# Nanobody variants against dihydrofolate reductase

The target was dihydrofolate reductase from Bacillota: MKNLYMIVAMTEKTRAIGKNNDMLYHLPEDLKYFKQTTQGHTIVIGYNTYMSFPKRPLPNRKNIVLTRKNRVIEGVEILHSIEEVLDYAKVHSEEQIFICGGDTIYEQFMPYVSKLYLTVIEEETPVEAEAFFPEVDTDVWKKTEENPSKEWNGTTPNYTFTVWEKR

The starting nanobody, numbered sequentially along its chain, was: DVQLVESGGGLVQPGGSLRLSCAASGDISSIITTGWYRQAPGKQRELVATISRLGIANYADSVKGRFTISRDNAKNTVYLQMNSLRPEDTAVYYCNAISIDEDDDPEEYWGQGTLVTVSS

Computed backbone of the complex, before any changes:
């Protein structure tokens, strides 16, 4: 789908994204990048990932929560399946729609997205993780943008903002 | 808003140990990372260690193997265990927190500092 994207921060070696429904790394520049990239657009988030945010809903974006259960969340549209999200994307073809996880959501949407916004975190020793981003097949995907960020280099890992598109 | 109060500083001999505490209050649920910085007289403030909400710790090379950062979620307190202290560790130690505000912007908060002196 031309208007369906993914955005995630992941470790380079293991593609780790989280543990206990929380991000492994909290990098101020990456948090700003996420806001700047998604604001004014639509985000799709799994229920557990949405509930892990310290402030909800995320302002200045349409928040869609994906859950199989009958839920009502103020300020949030609830969809119950991948098919409902794909139908939403077709009807709203002028919107840009960002899949924001967790790991099963990324796996389910990988066949349908046209662009990946990957923040790639270099780490010396892999940290323990419970959630991972799907493998990015470089025969299918090519990196079209790469912007290294070292705004704060003390003890945080180096990381790079990358954008990937289908070949 | 978030308030941070450090404690546990003092005078210690080389080779000794201290444990610093950083108690957080206020909008604690907005905190995503807590860390320790230090500033020696006439020097720039430098990062010592951080711990994420998940408990993932990172350390400056100068303290790896000697210092340990940890969290007690029940007390909303982050600790820095400092072992094998050296005169070069003498500094004011500051607690820092990163939070996410209502506009999804990261915000930083600082404590007032606690003095650690390592000398004979």

All structures and outcomes described here are computed predictions, and none was confirmed by experiment.

## 1. D105H

The CDR3 mutation D105H ranked far worse than the starting design, which remained the reference (the best design so far). Binder Asp105 had formed a salt bridge with Lys35 on a target helix, and with histidine the nanobody had no reliable pose. The bulkier ring was probably a poor substitute for a compact group that accepts hydrogen bonds from lysine.

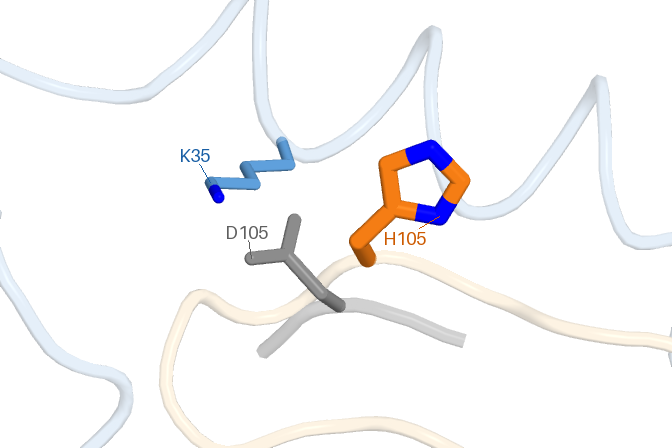
D105H beside target Lys35, with the old side chain in gray, the new one in orange and the target in blue. These views use one predicted model apiece and draw its polar contacts as dashes; the text counts only contacts that most of the models share.

## 2. I100V and D105K

Combining I100V and D105K in CDR3 gave much worse predicted binding, and both were discarded. In the reference, Ile100 rested against target Pro54 and Asp105 paired with target Lys35. The variant could not be placed with confidence. A lysine facing Lys35 may have been repelled, but its effect could not be separated from that of shortening Ile100.

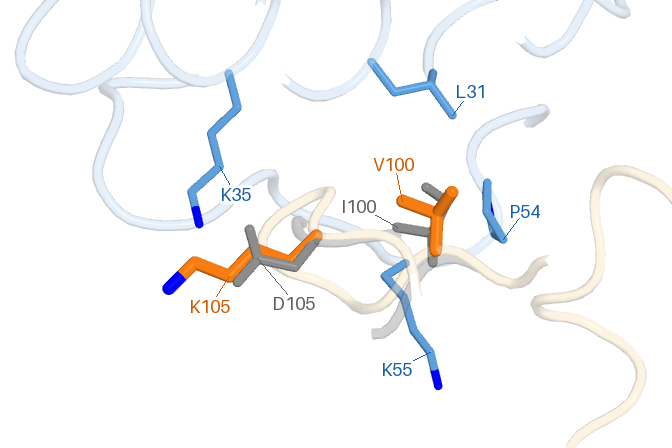
I100V and D105K laid onto the reference pose, near target Leu31, Lys35, Pro54 and Lys55.

## 3. D104V and D105R

The variant carrying D104V and D105R ranked far below the reference and was dropped. Binder Asp104 had lain against target Lys35 and Pro59 and formed a salt bridge with Arg61. The mutations removed both acidic partners of this basic patch and added a positive charge, which plausibly explains why no dependable pose emerged.

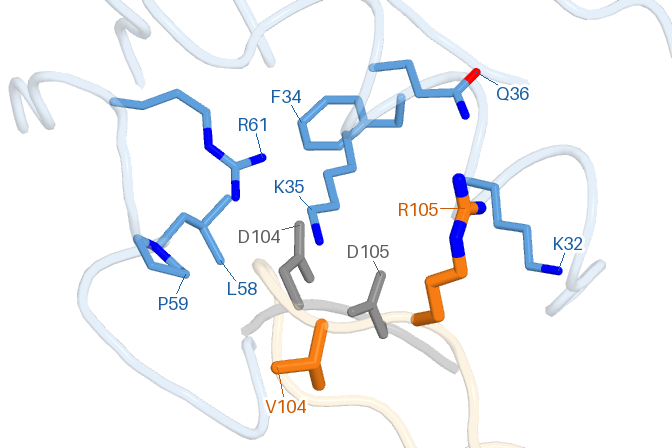
D104V and D105R laid onto the reference pose, near target Lys35, Pro59 and Arg61.

## 4. I100L

I100L left the ranking essentially unchanged and was not kept. Leucine packed against target Pro54 as isoleucine had, suggesting that either hydrophobic shape suited the site. Binder Glu108 also gained a contact with target Trp152, without evident benefit.

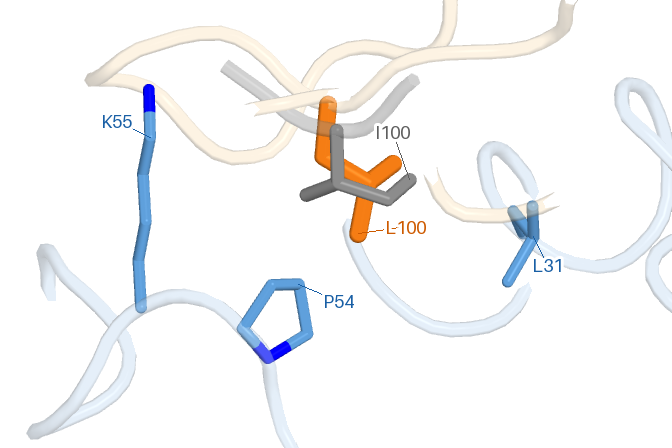
I100L with target Leu31, Pro54 and Lys55.

## 5. R53K

With R53K in CDR2, predicted binding stayed about the same, so arginine was retained. Arg53 had donated a hydrogen bond to the backbone of target Ser52, whereas lysine only grazed target Asp22. That hydrogen bond therefore appeared to contribute little.

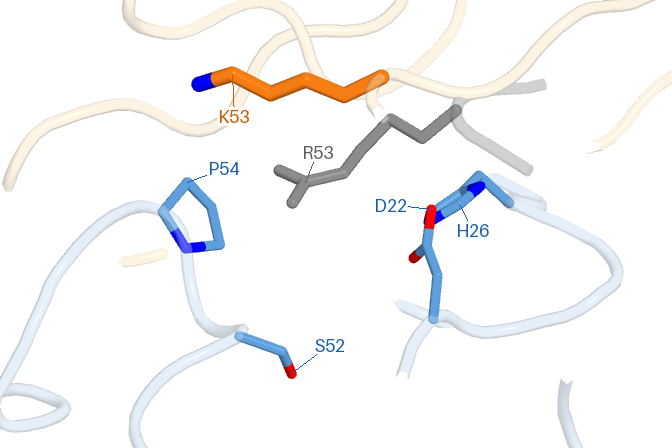
R53K with target Asp22, His26, Ser52 and Pro54.

## 6. D105G

D105G was predicted to bind much worse and was rejected. Glycine left no side chain to pair with target Lys35, and the binding pose became uncertain. Because it added neither bulk nor positive charge, the result suggested that losing the polar partner of Lys35 was damaging in itself, although a more flexible CDR3 may also have contributed.

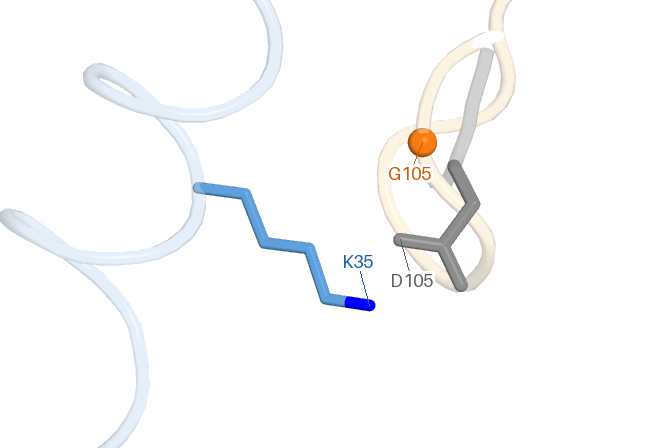
D105G laid onto the reference pose, beside target Lys35.

## 7. L54I and N58H

Together, the CDR2 mutations L54I and N58H ranked level with the reference, and neither was adopted. Ile54 kept the leucine's contact with target Asp22 and also reached Asn20. Where Asn58 had only brushed target Tyr25, histidine hydrogen-bonded to the Leu24 backbone and packed against Leu24 and Val127. These additional loop contacts brought no net gain, for reasons the structures did not reveal.

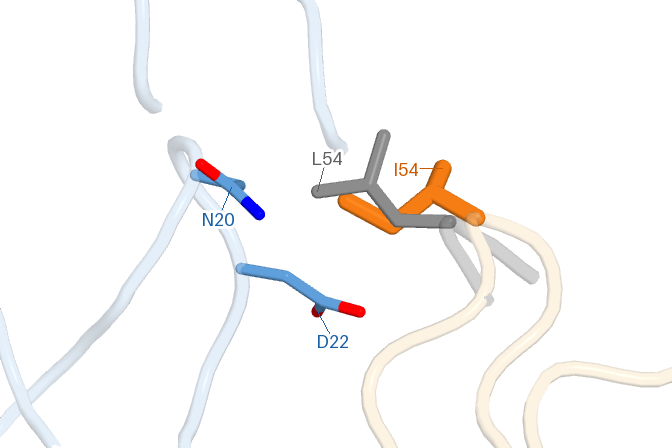
L54I near target Asn20 and Asp22, with the old binder laid onto the new pose.

## 8. L54G

L54G was predicted to bind better and became the reference. Leucine had pressed a nonpolar side chain against Asp22 in a target loop, whereas Gly54 hydrogen-bonded to that residue through its backbone. Removing the side chain probably let CDR2 offer the aspartate a more suitable, polar partner. Binder Arg53 lost its hydrogen bond to the target Ser52 backbone, consistent with that bond being dispensable.

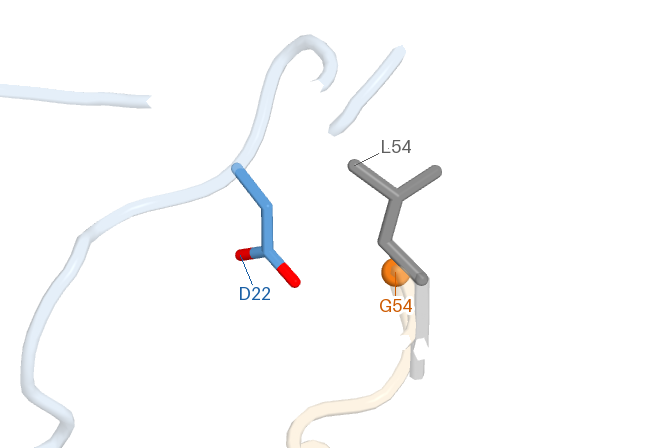
L54G beside target Asp22, with the old binder laid onto the new pose.

## 9. G55A

The neighboring mutation G55A made no appreciable difference to the ranking and was not carried forward. Gly55 had made only marginal contact with target Asp22, and alanine made no consistent contact with the target. The added methyl group seemed to lie outside the interface.

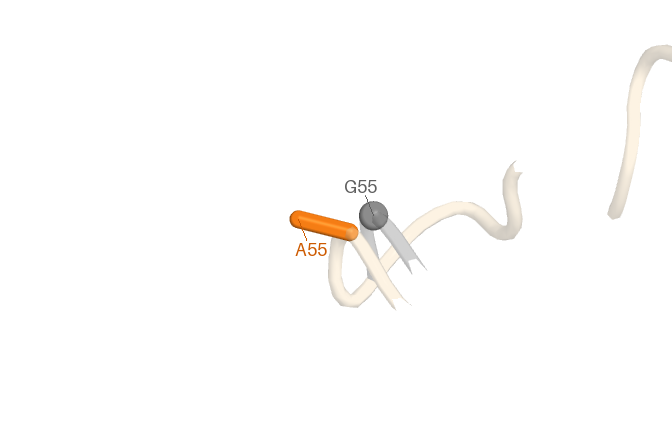
G55A, with no target residue close enough to be drawn.

## 10. D103Q and D105P

Pairing D103Q with D105P in CDR3 produced a far worse ranking, so the reference stood. Both aspartates had engaged target Lys35, Asp103 through a backbone hydrogen bond and Asp105 through packing and a salt bridge. No credible pose was obtained for the variant. Proline cannot bond to lysine through its side chain and restricts the backbone, making it the likelier cause, though it was not tested alone.

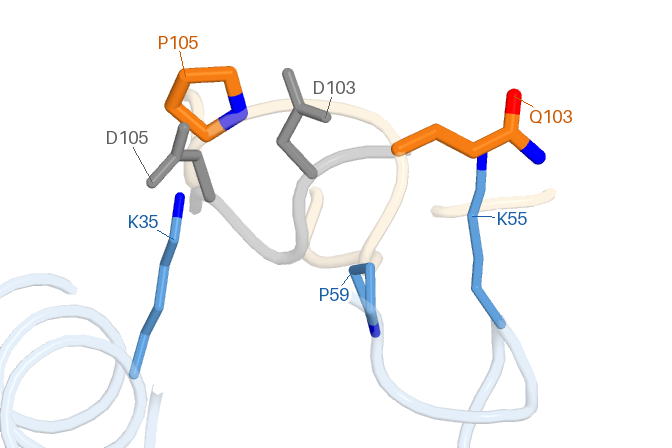
D103Q and D105P laid onto the reference pose, near target Lys35, Lys55 and Pro59.

## 11. I56V and D104N

I56V in CDR2 and D104N in CDR3 together improved predicted binding, and both entered the reference. Val56 kept the isoleucine's contacts with target Lys19 and Leu24 but no longer touched Asp22. Asn104 replaced the salt bridge to target Arg61 with a hydrogen bond, still lay against Pro59 and Arg61, and now also packed against Lys35. A neutral amide thus appeared sufficient here, although the gain could not be assigned to either mutation.

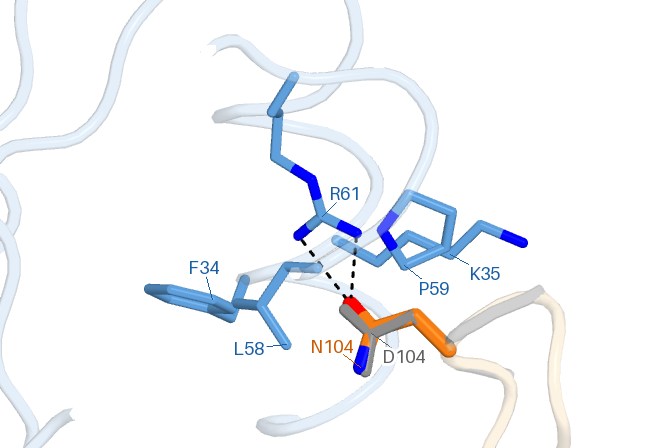
D104N with target Phe34, Lys35, Leu58, Pro59 and Arg61.

## 12. I32V

The CDR1 mutation I32V ranked better and was carried forward. Like isoleucine, valine packed against target His26 and Pro54, while binder Ile100 gained a contact with Leu31 on a target helix. The smaller side chain may have allowed the adjacent CDR3 to settle more closely onto this hydrophobic surface.

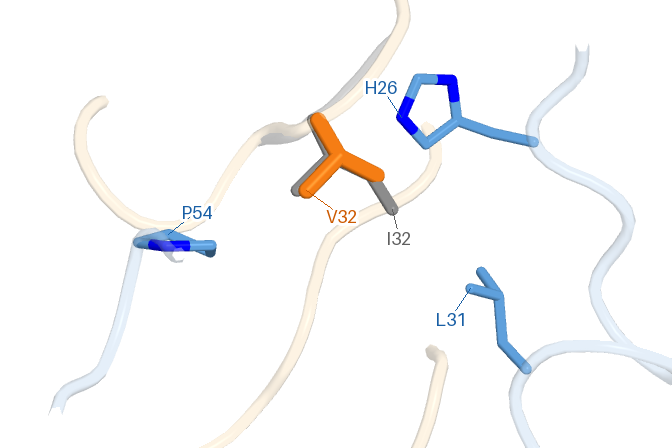
I32V with target His26, Leu31 and Pro54.

## 13. D103Q and E107N

The CDR3 variant with D103Q and E107N was predicted to bind better and replaced the reference. Gln103 preserved the backbone hydrogen bond to target Lys35, and position 107 had no persistent target contact before or after. In CDR1, Ser29 gained a hydrogen bond to target Lys55. Contacts at the mutated positions did not explain the improvement, and neither mutation was isolated. The tolerance of Gln103 did, however, point further to proline as the problem in variant 10.

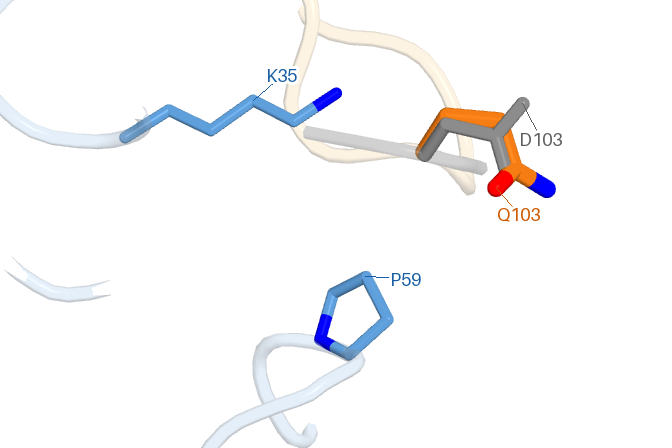
D103Q with target Lys35 and Pro59.

## 14. D105N

D105N ranked about the same as the reference, which kept its aspartate. The packing and salt bridge with target Lys35 gave way to a hydrogen bond with the same residue. Set against the earlier substitutions, this suggested that a compact hydrogen-bond acceptor mattered more than the negative charge, at least in this later background.

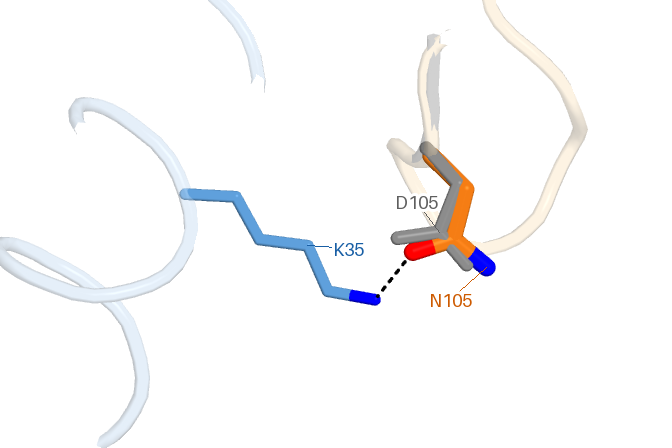
D105N beside target Lys35.

## 15. T33R and E102D

T33R in CDR1 combined with E102D in CDR3 was predicted to bind far worse, and neither was retained. Thr33 had rested against target His26, while Glu102 had packed along target Lys55 and formed a salt bridge with it. The variant lacked a well-defined pose. Arginine may have crowded His26, or the shorter aspartate may have fallen short of Lys55; the two possibilities were not distinguished.

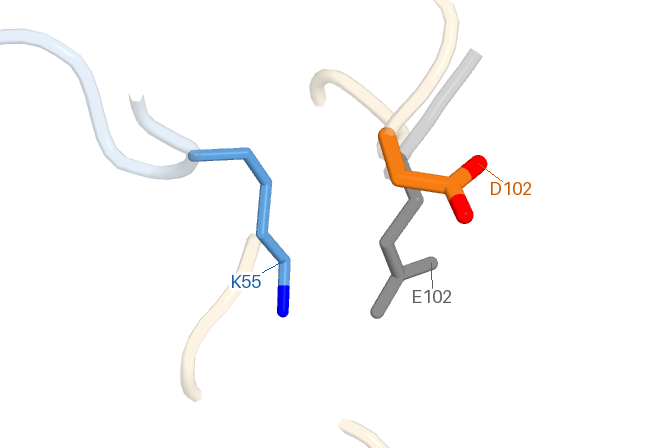
E102D laid onto the reference pose, beside target Lys55.

## Final design

The best design was variant 13, which carried I32V, L54G, I56V, D103Q, D104N and E107N. It ranked far better than the starting design, and its interface was predicted with confidence.

Its sequence was: DVQLVESGGGLVQPGGSLRLSCAASGDISSIVTTGWYRQAPGKQRELVATISRGGVANYADSVKGRFTISRDNAKNTVYLQMNSLRPEDTAVYYCNAISIDEQNDPNEYWGQGTLVTVSS

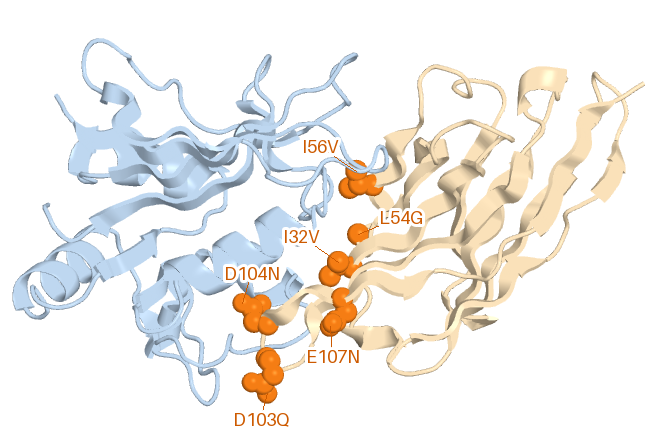
The final complex, with the target in pale blue, the binder in pale orange and side chains that differ from the start as orange spheres.

## What the predictions favor for this target

The predictions favored polar partners for the target's basic residues. Lys35 was best served by aspartate or asparagine at binder position 105, supported by the backbone of residue 103. Arg61 accepted either aspartate or asparagine at 104. Lys55 was held by binder Asp27, Ser29 and Glu102, none of which was varied alone.

Nonpolar contacts called for moderately sized side chains. Valine at binder position 32 was preferred to isoleucine against target His26 and Pro54, and isoleucine or leucine at 100 suited Pro54. Binder Ile98 and Pro106, both untested, covered target Pro28, with Pro106 also reaching Leu31 and Lys32. In CDR2, glycine was favored at 54, where its backbone joined binder Ser52 in hydrogen bonding to target Asp22, while Val56 lay against target Lys19 and Leu24.

The clearest thing to avoid was removing the compact polar partner of target Lys35: every variant with histidine, lysine, arginine, glycine or proline at binder position 105 ranked far worse, though only histidine and glycine were tested singly. The combination of T33R and E102D was also strongly disfavored, and extra contacts alone did not ensure better predicted binding.